Shaping a minibinder against an S-protein homolog from Ceratodon purpureus

Our target is an S-protein homolog from Ceratodon purpureus, possibly one domain of it: MATPFRSWALLMLAVAMVIPQDVVAPQPKMSVRLLNHLPGKLTVHCKASVDKVDLGEQFVEAGKDYYFSFYVNNWGTSVYWCKFKFGSMWNSFDVWTGPGFSGPCQHCFWAVEMDGFYRAEEGREPTSFQKPWLH

We start from this 65-residue minibinder: QSLFARYRRLARDLDDDDNNDNDDDEQAEELAVVLYEVKLARGGTGPPQTPAQREAMEAYQRRQQ

Structure prediction before any mutation:
């Protein structure tokens, strides 16, 4: 009875051709959104130096946001950090770190307020205070 | 942990335009070793895919004697 055996063999070949074992799945895509809730222009400069990424200086108008996305490197060592300036106020810190850092967000949503910086996973209200302004 | 804090600090310091000369070389070597240590601590797998990851692996291996 060659028919059942041939059908089974064709299904096995089709599965192997669709999902070959040597094809590496793409790394997950992550993101950062920085919402400017200040009453004026926010200056932001973000980098991930180990991944050779410099996103350049950005000027975010009041009420606007700045968004970027990226793939995490295969070792899970990606870190994005930003410098923030508004008048005489400033700070610099990590806005995104890889998984396992005390439960970081995958799509990190930051709100920049007059009293400091708040964070949440994208899709939630950023009510968790993280960092103050420095003067 | 202090390892992760060292990693983030070294990565930021390497971006600083004030770094130059031999300080950059020592910072780059230290960052390379720490990068691999962070990879191990996070359970990262797979071969190096960039020159920086290859240097991290080689620097760590040198530190092992």
């Amino acid at each position: 009875m060659a028919t059942p055996f041939r059908s089974w063999a064709l299904l096995m070949l089709a599965v192997a051709m669709v999902i070959p074992q040597d094809v590496v799945a793409p790394q997950p895509k992550m993101s950062v959104r920085l919402l400017n809730h200040l009453p004026g222009k926010l200056t932001v400069h973000c980098k991930a130096s180990v991944d050779k990424v410099d996103l350049g200086e950005q000027f975010v108008e009041a009420g606007k946001d700045y968004y970027f996305s990226f793939y995490v490197n295969n070792w899970g060592t990606s870190v994005y950090w930003c410098k923030f300036k508004f008048g005489s106020m400033w700070n610099s810190f990590d806005v995104w770190t890889g998984p396992g850092f005390s439960g970081p967000c995958q799509h990190c949503f930051w709100a920049v307020e007059m009293d400091g910086f708040y964070r949440a996973e994208e899709g939630r209200e950023p009510t968790s205070f993280q960092k103050p302004w420095l003067h | 942990q202090s390892l992760f804090a060292r990693y983030r600090r070294l990565a930021r310091d390497l971006d600083d335009d004030d770094n130059n000369d031999n300080d950059d070389d020592e910072q780059a070597e230290e960052l390379a070793v720490v990068l691999y240590e962070v990879k191990l601590a996070r359970g990262g797998t797979g071969p190096p895919q960039t020159p920086a990851q290859r240097e991290a692996m080689e620097a760590y291996q040198r530190r092992q004697q």

At the site, the target's strands present K47, K52, W81, K83, F93 and D94, beside a helical stretch carrying S49 and V50. Its loops supply N74 through T77, along with V79, G100 and F101. The binder meets this surface with three helices and their connecting loops. Every structure and effect you will see comes from computation, with none measured by experiment.

We begin in the binder's first helix, where D15Y is predicted to improve binding. The aspartate lies against the target's K47, S49 and W81 and hydrogen bonds to S49. The tyrosine still touches S49, but reaches out to contact and hydrogen bond with K52, while its backbone bonds to K47. Next door, the binder's D16 settles against W81 and forms a salt bridge with K83. The longer side chain and the repositioned neighbor may both help. We keep this substitution.

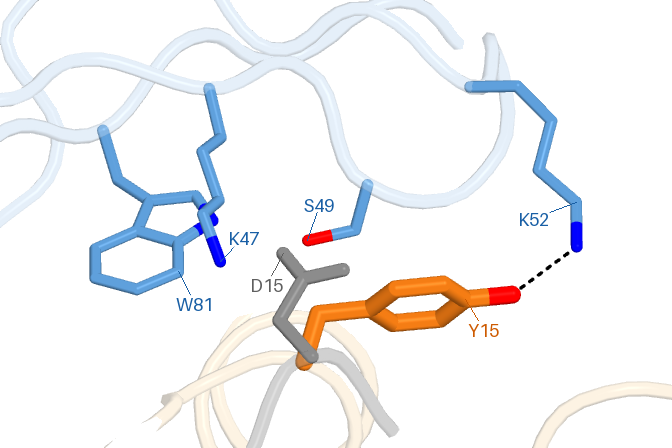
D15Y, with the old side chain in gray, the new one in orange and the target's K47, S49, K52 and W81 in blue. Each close-up shows one of several predicted models, with close polar atoms joined by dashes; the discussion ignores those that don't recur across predictions.

Near the start of that helix, F4L is predicted to weaken binding. By now F4 has no stable contact, and leucine finds one with the target's F101. But the binder's Y7 loses both its contact with V50 and its hydrogen bond to the T77 backbone, which may outweigh the gain. We set this mutant aside.

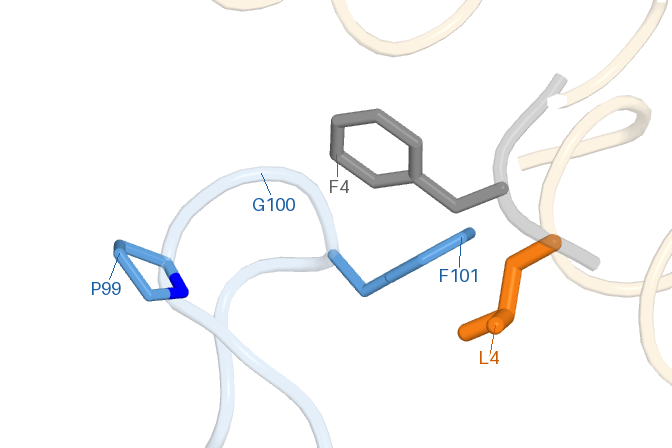
F4L near the target's P99, G100 and F101.

The modelled effect of Y7H, judged against the best design so far, is a large reduction in binding. Tyrosine rests on the target's V50 and bonds to the T77 backbone, whereas histidine touches only V79. The smaller ring is probably too short to serve both partners, so Y7 stays.

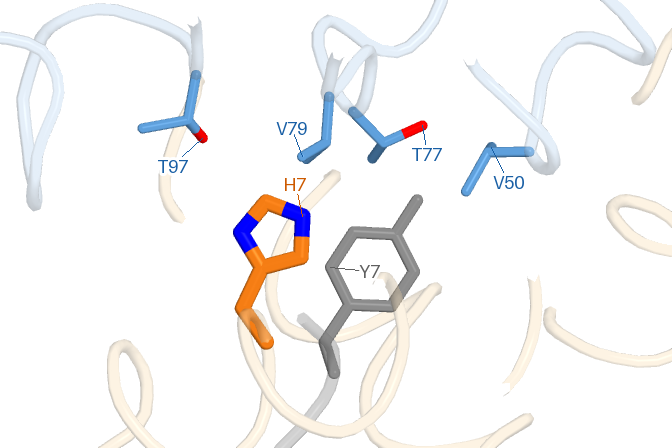
Y7H with the target's V50, T77, V79 and T97.

The binder with F4E should bind more tightly than the best design so far. Neither side chain holds a lasting contact here. Elsewhere, the binder's Y7 picks up the target's V79 and R42 bonds to the T97 backbone, although Y15 loses its bond to K52. Glutamate often suits the start of a helix, but the contacts offer no clear explanation. We carry F4E forward alongside D15Y.

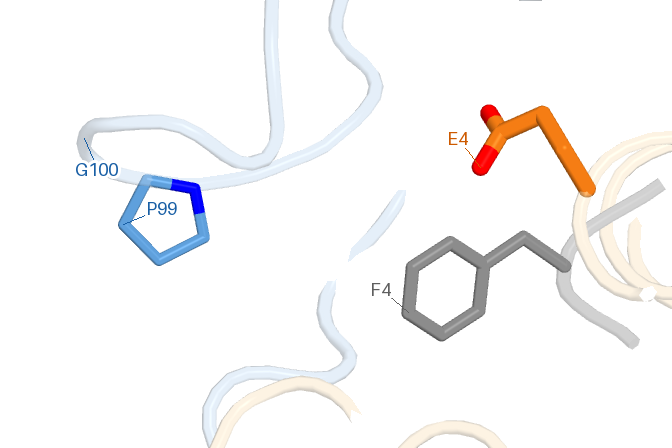
F4E near the target's P99 and G100.

Moving to the second helix, we try R42L, and the computed verdict is beneficial. Arginine hydrogen bonds to the target's backbone at G76 and T97 and touches S102. Leucine gives these up to nestle against T77, G100 and F101, and the binder's E4 and Y7 now reach F101 too. A compact hydrophobic side chain seems to suit this patch better than a long, charged one. This mutant becomes the best design so far.

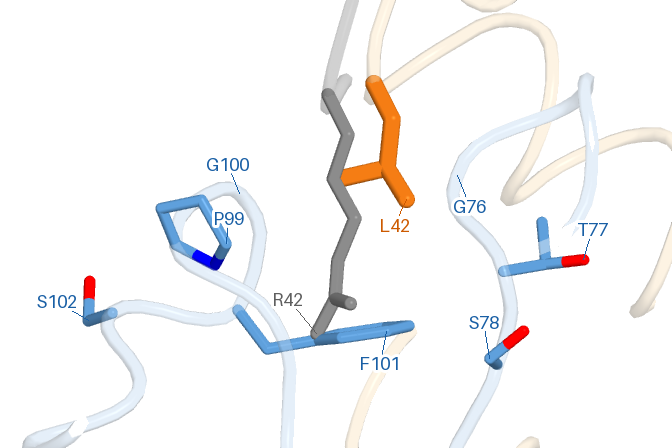
R42L among the target's G76, T77, G100, F101 and S102.

Under Y7M, predicted binding is severely impaired. Tyrosine now touches the target's V50 and F101 as well as bonding to T77, and the mutant has no reliable placement on the target. Together with the histidine result, this suggests a need for both the ring's reach and its hydroxyl. We retain Y7.

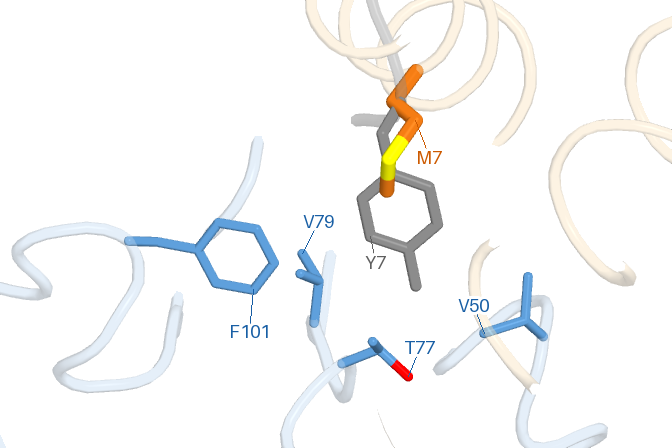
Y7M, laid onto the earlier design's pose, with the target's V50, T77, V79 and F101.

One turn along, A11V is expected to weaken binding. Alanine's backbone hydrogen bonds to the target's S49, while valine instead touches V50. The binder's Y7 loses V50, and Y15 loses its bonds to K47 and K52. The branched side chain may crowd a close approach, so we stay with alanine.

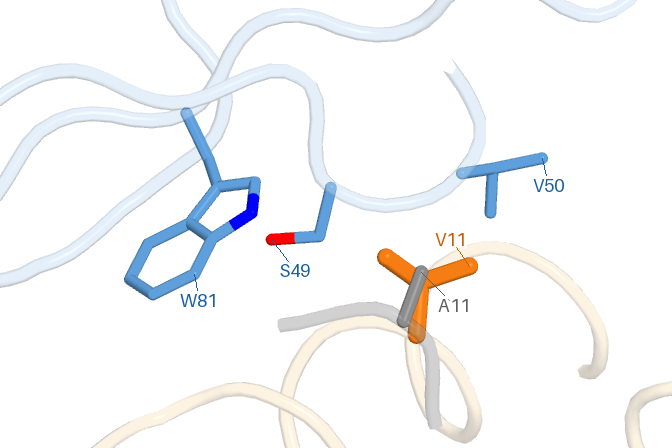
A11V beside the target's S49, V50 and W81.

For Q49D, in the loop before the binder's third helix, the predicted effect is a steep drop in binding. Glutamine lies against the target's N74, and with aspartate the complex cannot be modelled with confidence. A shorter, charged side chain may fit poorly here, though one lost contact hardly explains so large a change. We keep Q49.

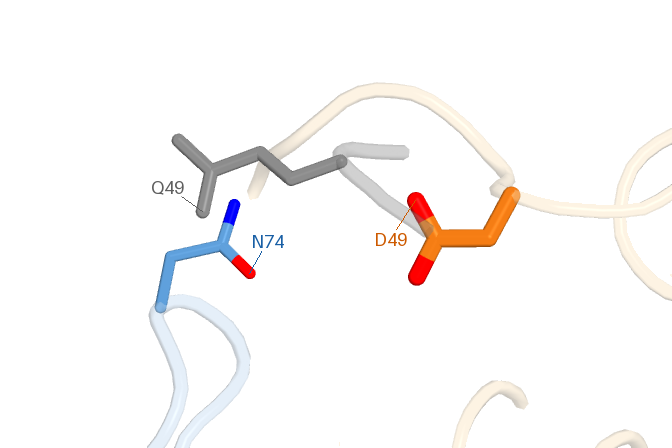
Q49D, laid onto the earlier design's pose, with the target's N74.

The binder with V38N should bind far less tightly than the best design so far. Valine, in the second helix, sits against the target's F101, whereas asparagine only grazes F101 and T77. The binder's Y7 also loses V50. A polar amide is probably a poor partner for this hydrophobic patch, and valine remains.

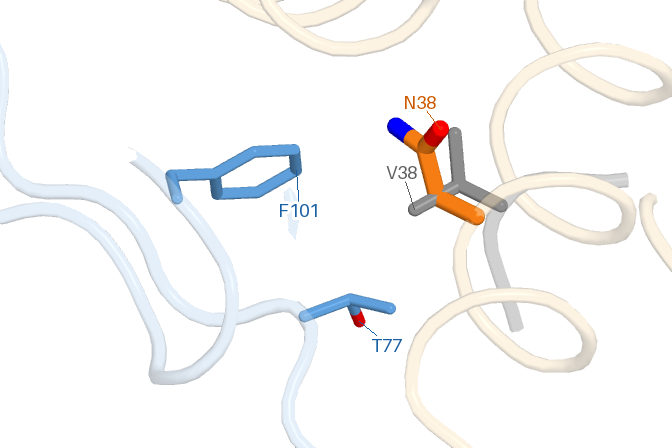
V38N with the target's T77 and F101.

Back in the first helix, Y15F is computed to be strongly detrimental. Phenylalanine keeps the backbone bond to the target's K47, but leaves S49 and K52 for H45, C46, K47, W81 and K83. The side chains differ only by a hydroxyl, so that group probably helps hold the ring toward K52. Touching more residues does not compensate, and Y15 stays.

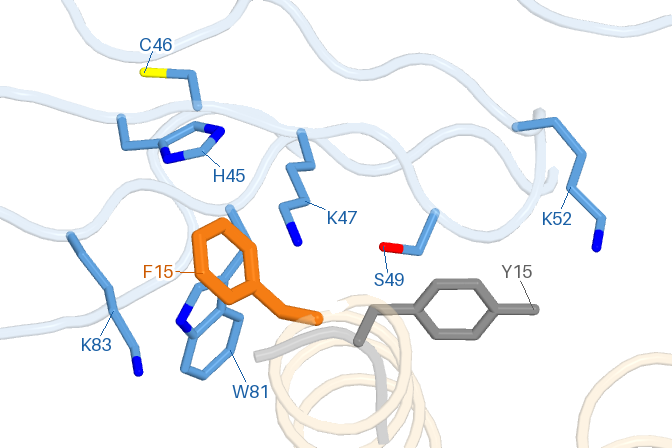
Y15F among the target's H45, K47, S49, K52, W81 and K83.

In the third helix, Q53R is predicted to impair binding severely. Glutamine hydrogen bonds to the target's N74 and lies against W75, while the arginine mutant yields no trustworthy binding arrangement. Its extra length and charge may be hard to accommodate at this loop. We discard it.

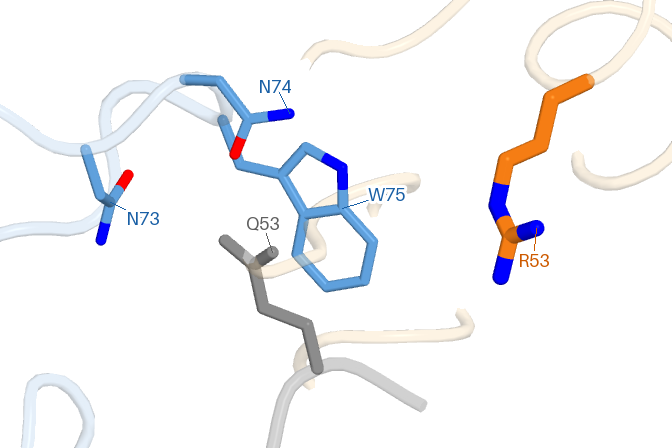
Q53R, laid onto the earlier design's pose, with the target's N73, N74 and W75.

Our calculations have L42W weakening binding sharply. Tryptophan keeps leucine's contacts with the target's G100 and F101, but trades T77 for P99. Farther off, the binder's R12 loses F93 and D18 loses a salt bridge to K85. The bulky ring may disturb how the whole binder sits, so we keep leucine.

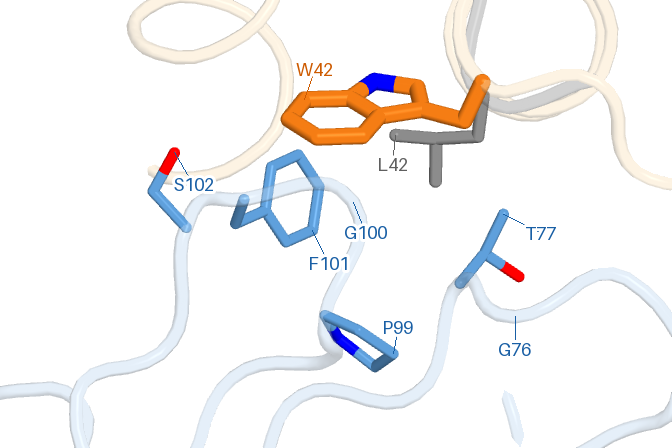
L42W with the target's T77, P99, G100 and F101.

The expected effect of Y15H is a large reduction in binding. Histidine touches the target's K47 and W81, without tyrosine's hydrogen bonds or its contacts with S49 and K52. The binder's R12 and D17 also lose their salt bridges, to D94 and K47 respectively. Since neither histidine nor phenylalanine can stand in, reach and a polar tip seem to matter together. We retain Y15.

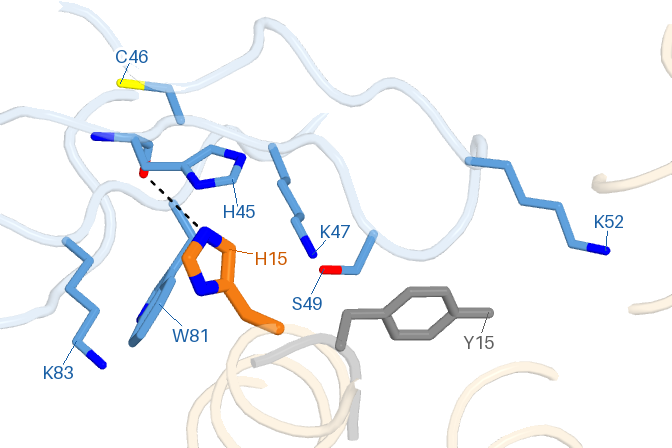
Y15H among the target's K47, S49, K52 and W81.

With R12F, the binder should hold the target much more weakly than the best design so far does. Arginine, in the first helix, lies along the target's W81 and F93 and forms a salt bridge with D94. Phenylalanine keeps only W81, and the binder's R8 stops resting against D94 as well. This spot appears to need positive charge along with packing, so arginine remains.

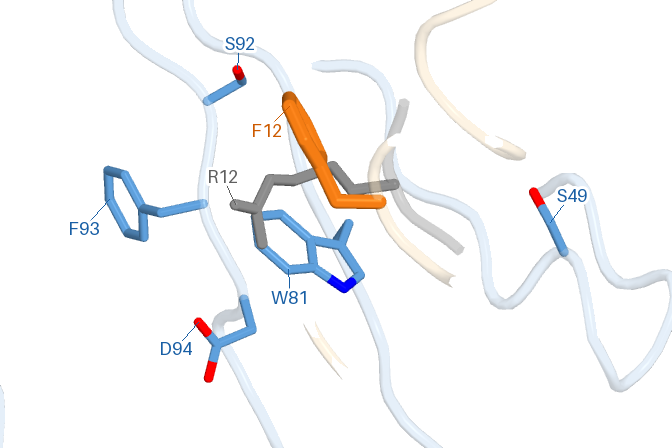
R12F with the target's W81, F93 and D94.

For T45V, in the loop after the binder's second helix, the computed verdict is strongly detrimental. Both side chains only brush the target's N74 and W75, so local contacts do not explain the result. Distant ones do change, with the binder's R12 losing F93 and Y15 its bond to K52. Perhaps threonine's hydroxyl helps shape the loop. We keep T45.

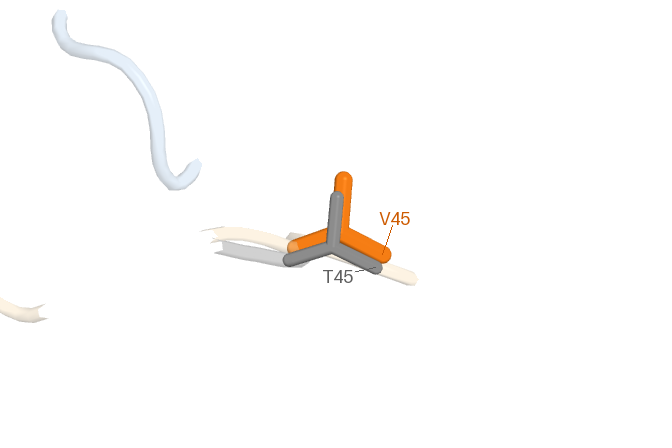
T45V, with no target residue close enough to be drawn.

Under L42Y, modelled binding is heavily impaired. Tyrosine touches the target's P99 and G100 but loses leucine's contacts with T77 and F101, and the binder shifts on the target. As with tryptophan, the ring seems too large for the space leucine fills. We set it aside.

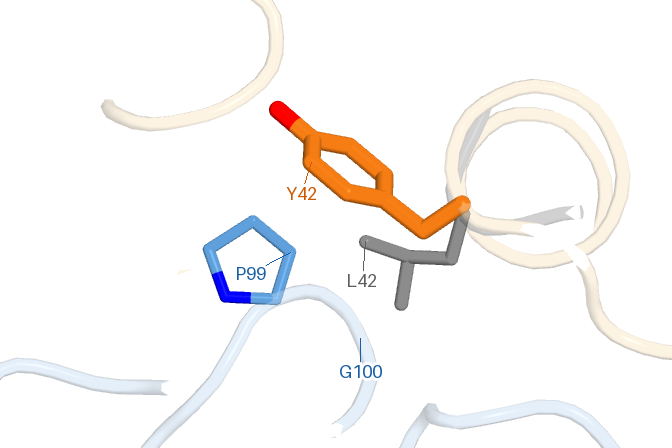
L42Y near the target's P99 and G100, with the old binder laid onto the new pose.

The best design overall therefore combines F4E, D15Y and R42L. It is predicted to bind far better than the starting design, with a confidently modelled interface: QSLEARYRRLARDLYDDDNNDNDDDEQAEELAVVLYEVKLALGGTGPPQTPAQREAMEAYQRRQQ

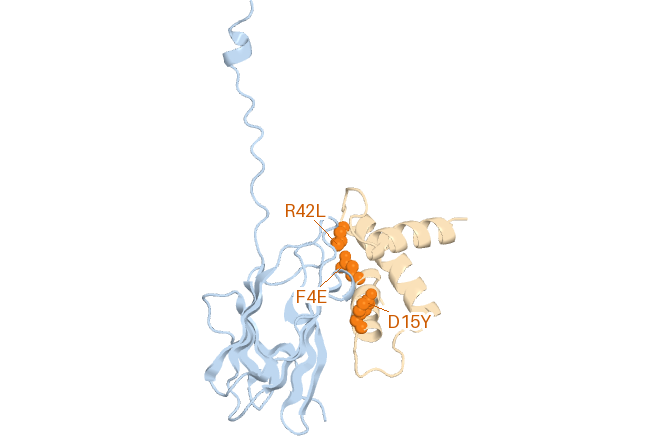
The final complex, with the target in pale blue, the binder in pale orange and the side chains that differ from the start as orange spheres.

So what does this target want? Along the binder's first helix, the predictions favor tyrosine at 7, spanning the target's V50, F101 and the T77 backbone, and tyrosine at 15, reaching S49 and K52. Between them they favor a small residue at 11 and arginine at 12, which meets both W81 and D94. Glutamate is preferred at 4, for unclear reasons. The acidic loop at 16 to 18 pairs with the target's K47, K83 and K85, though we have not tested it by substitution.

Against the target's F101, the predictions favor compact hydrophobic side chains, valine at 38 and leucine at 42. Near the target's N74 and W75, they favor keeping the binder's glutamines at 49 and 53 and threonine at 45. They argue against large rings at 42, a polar side chain at 38, added bulk at 11, new charges at 49 or 53, and the removal of either R12's charge or the tyrosines at 7 and 15.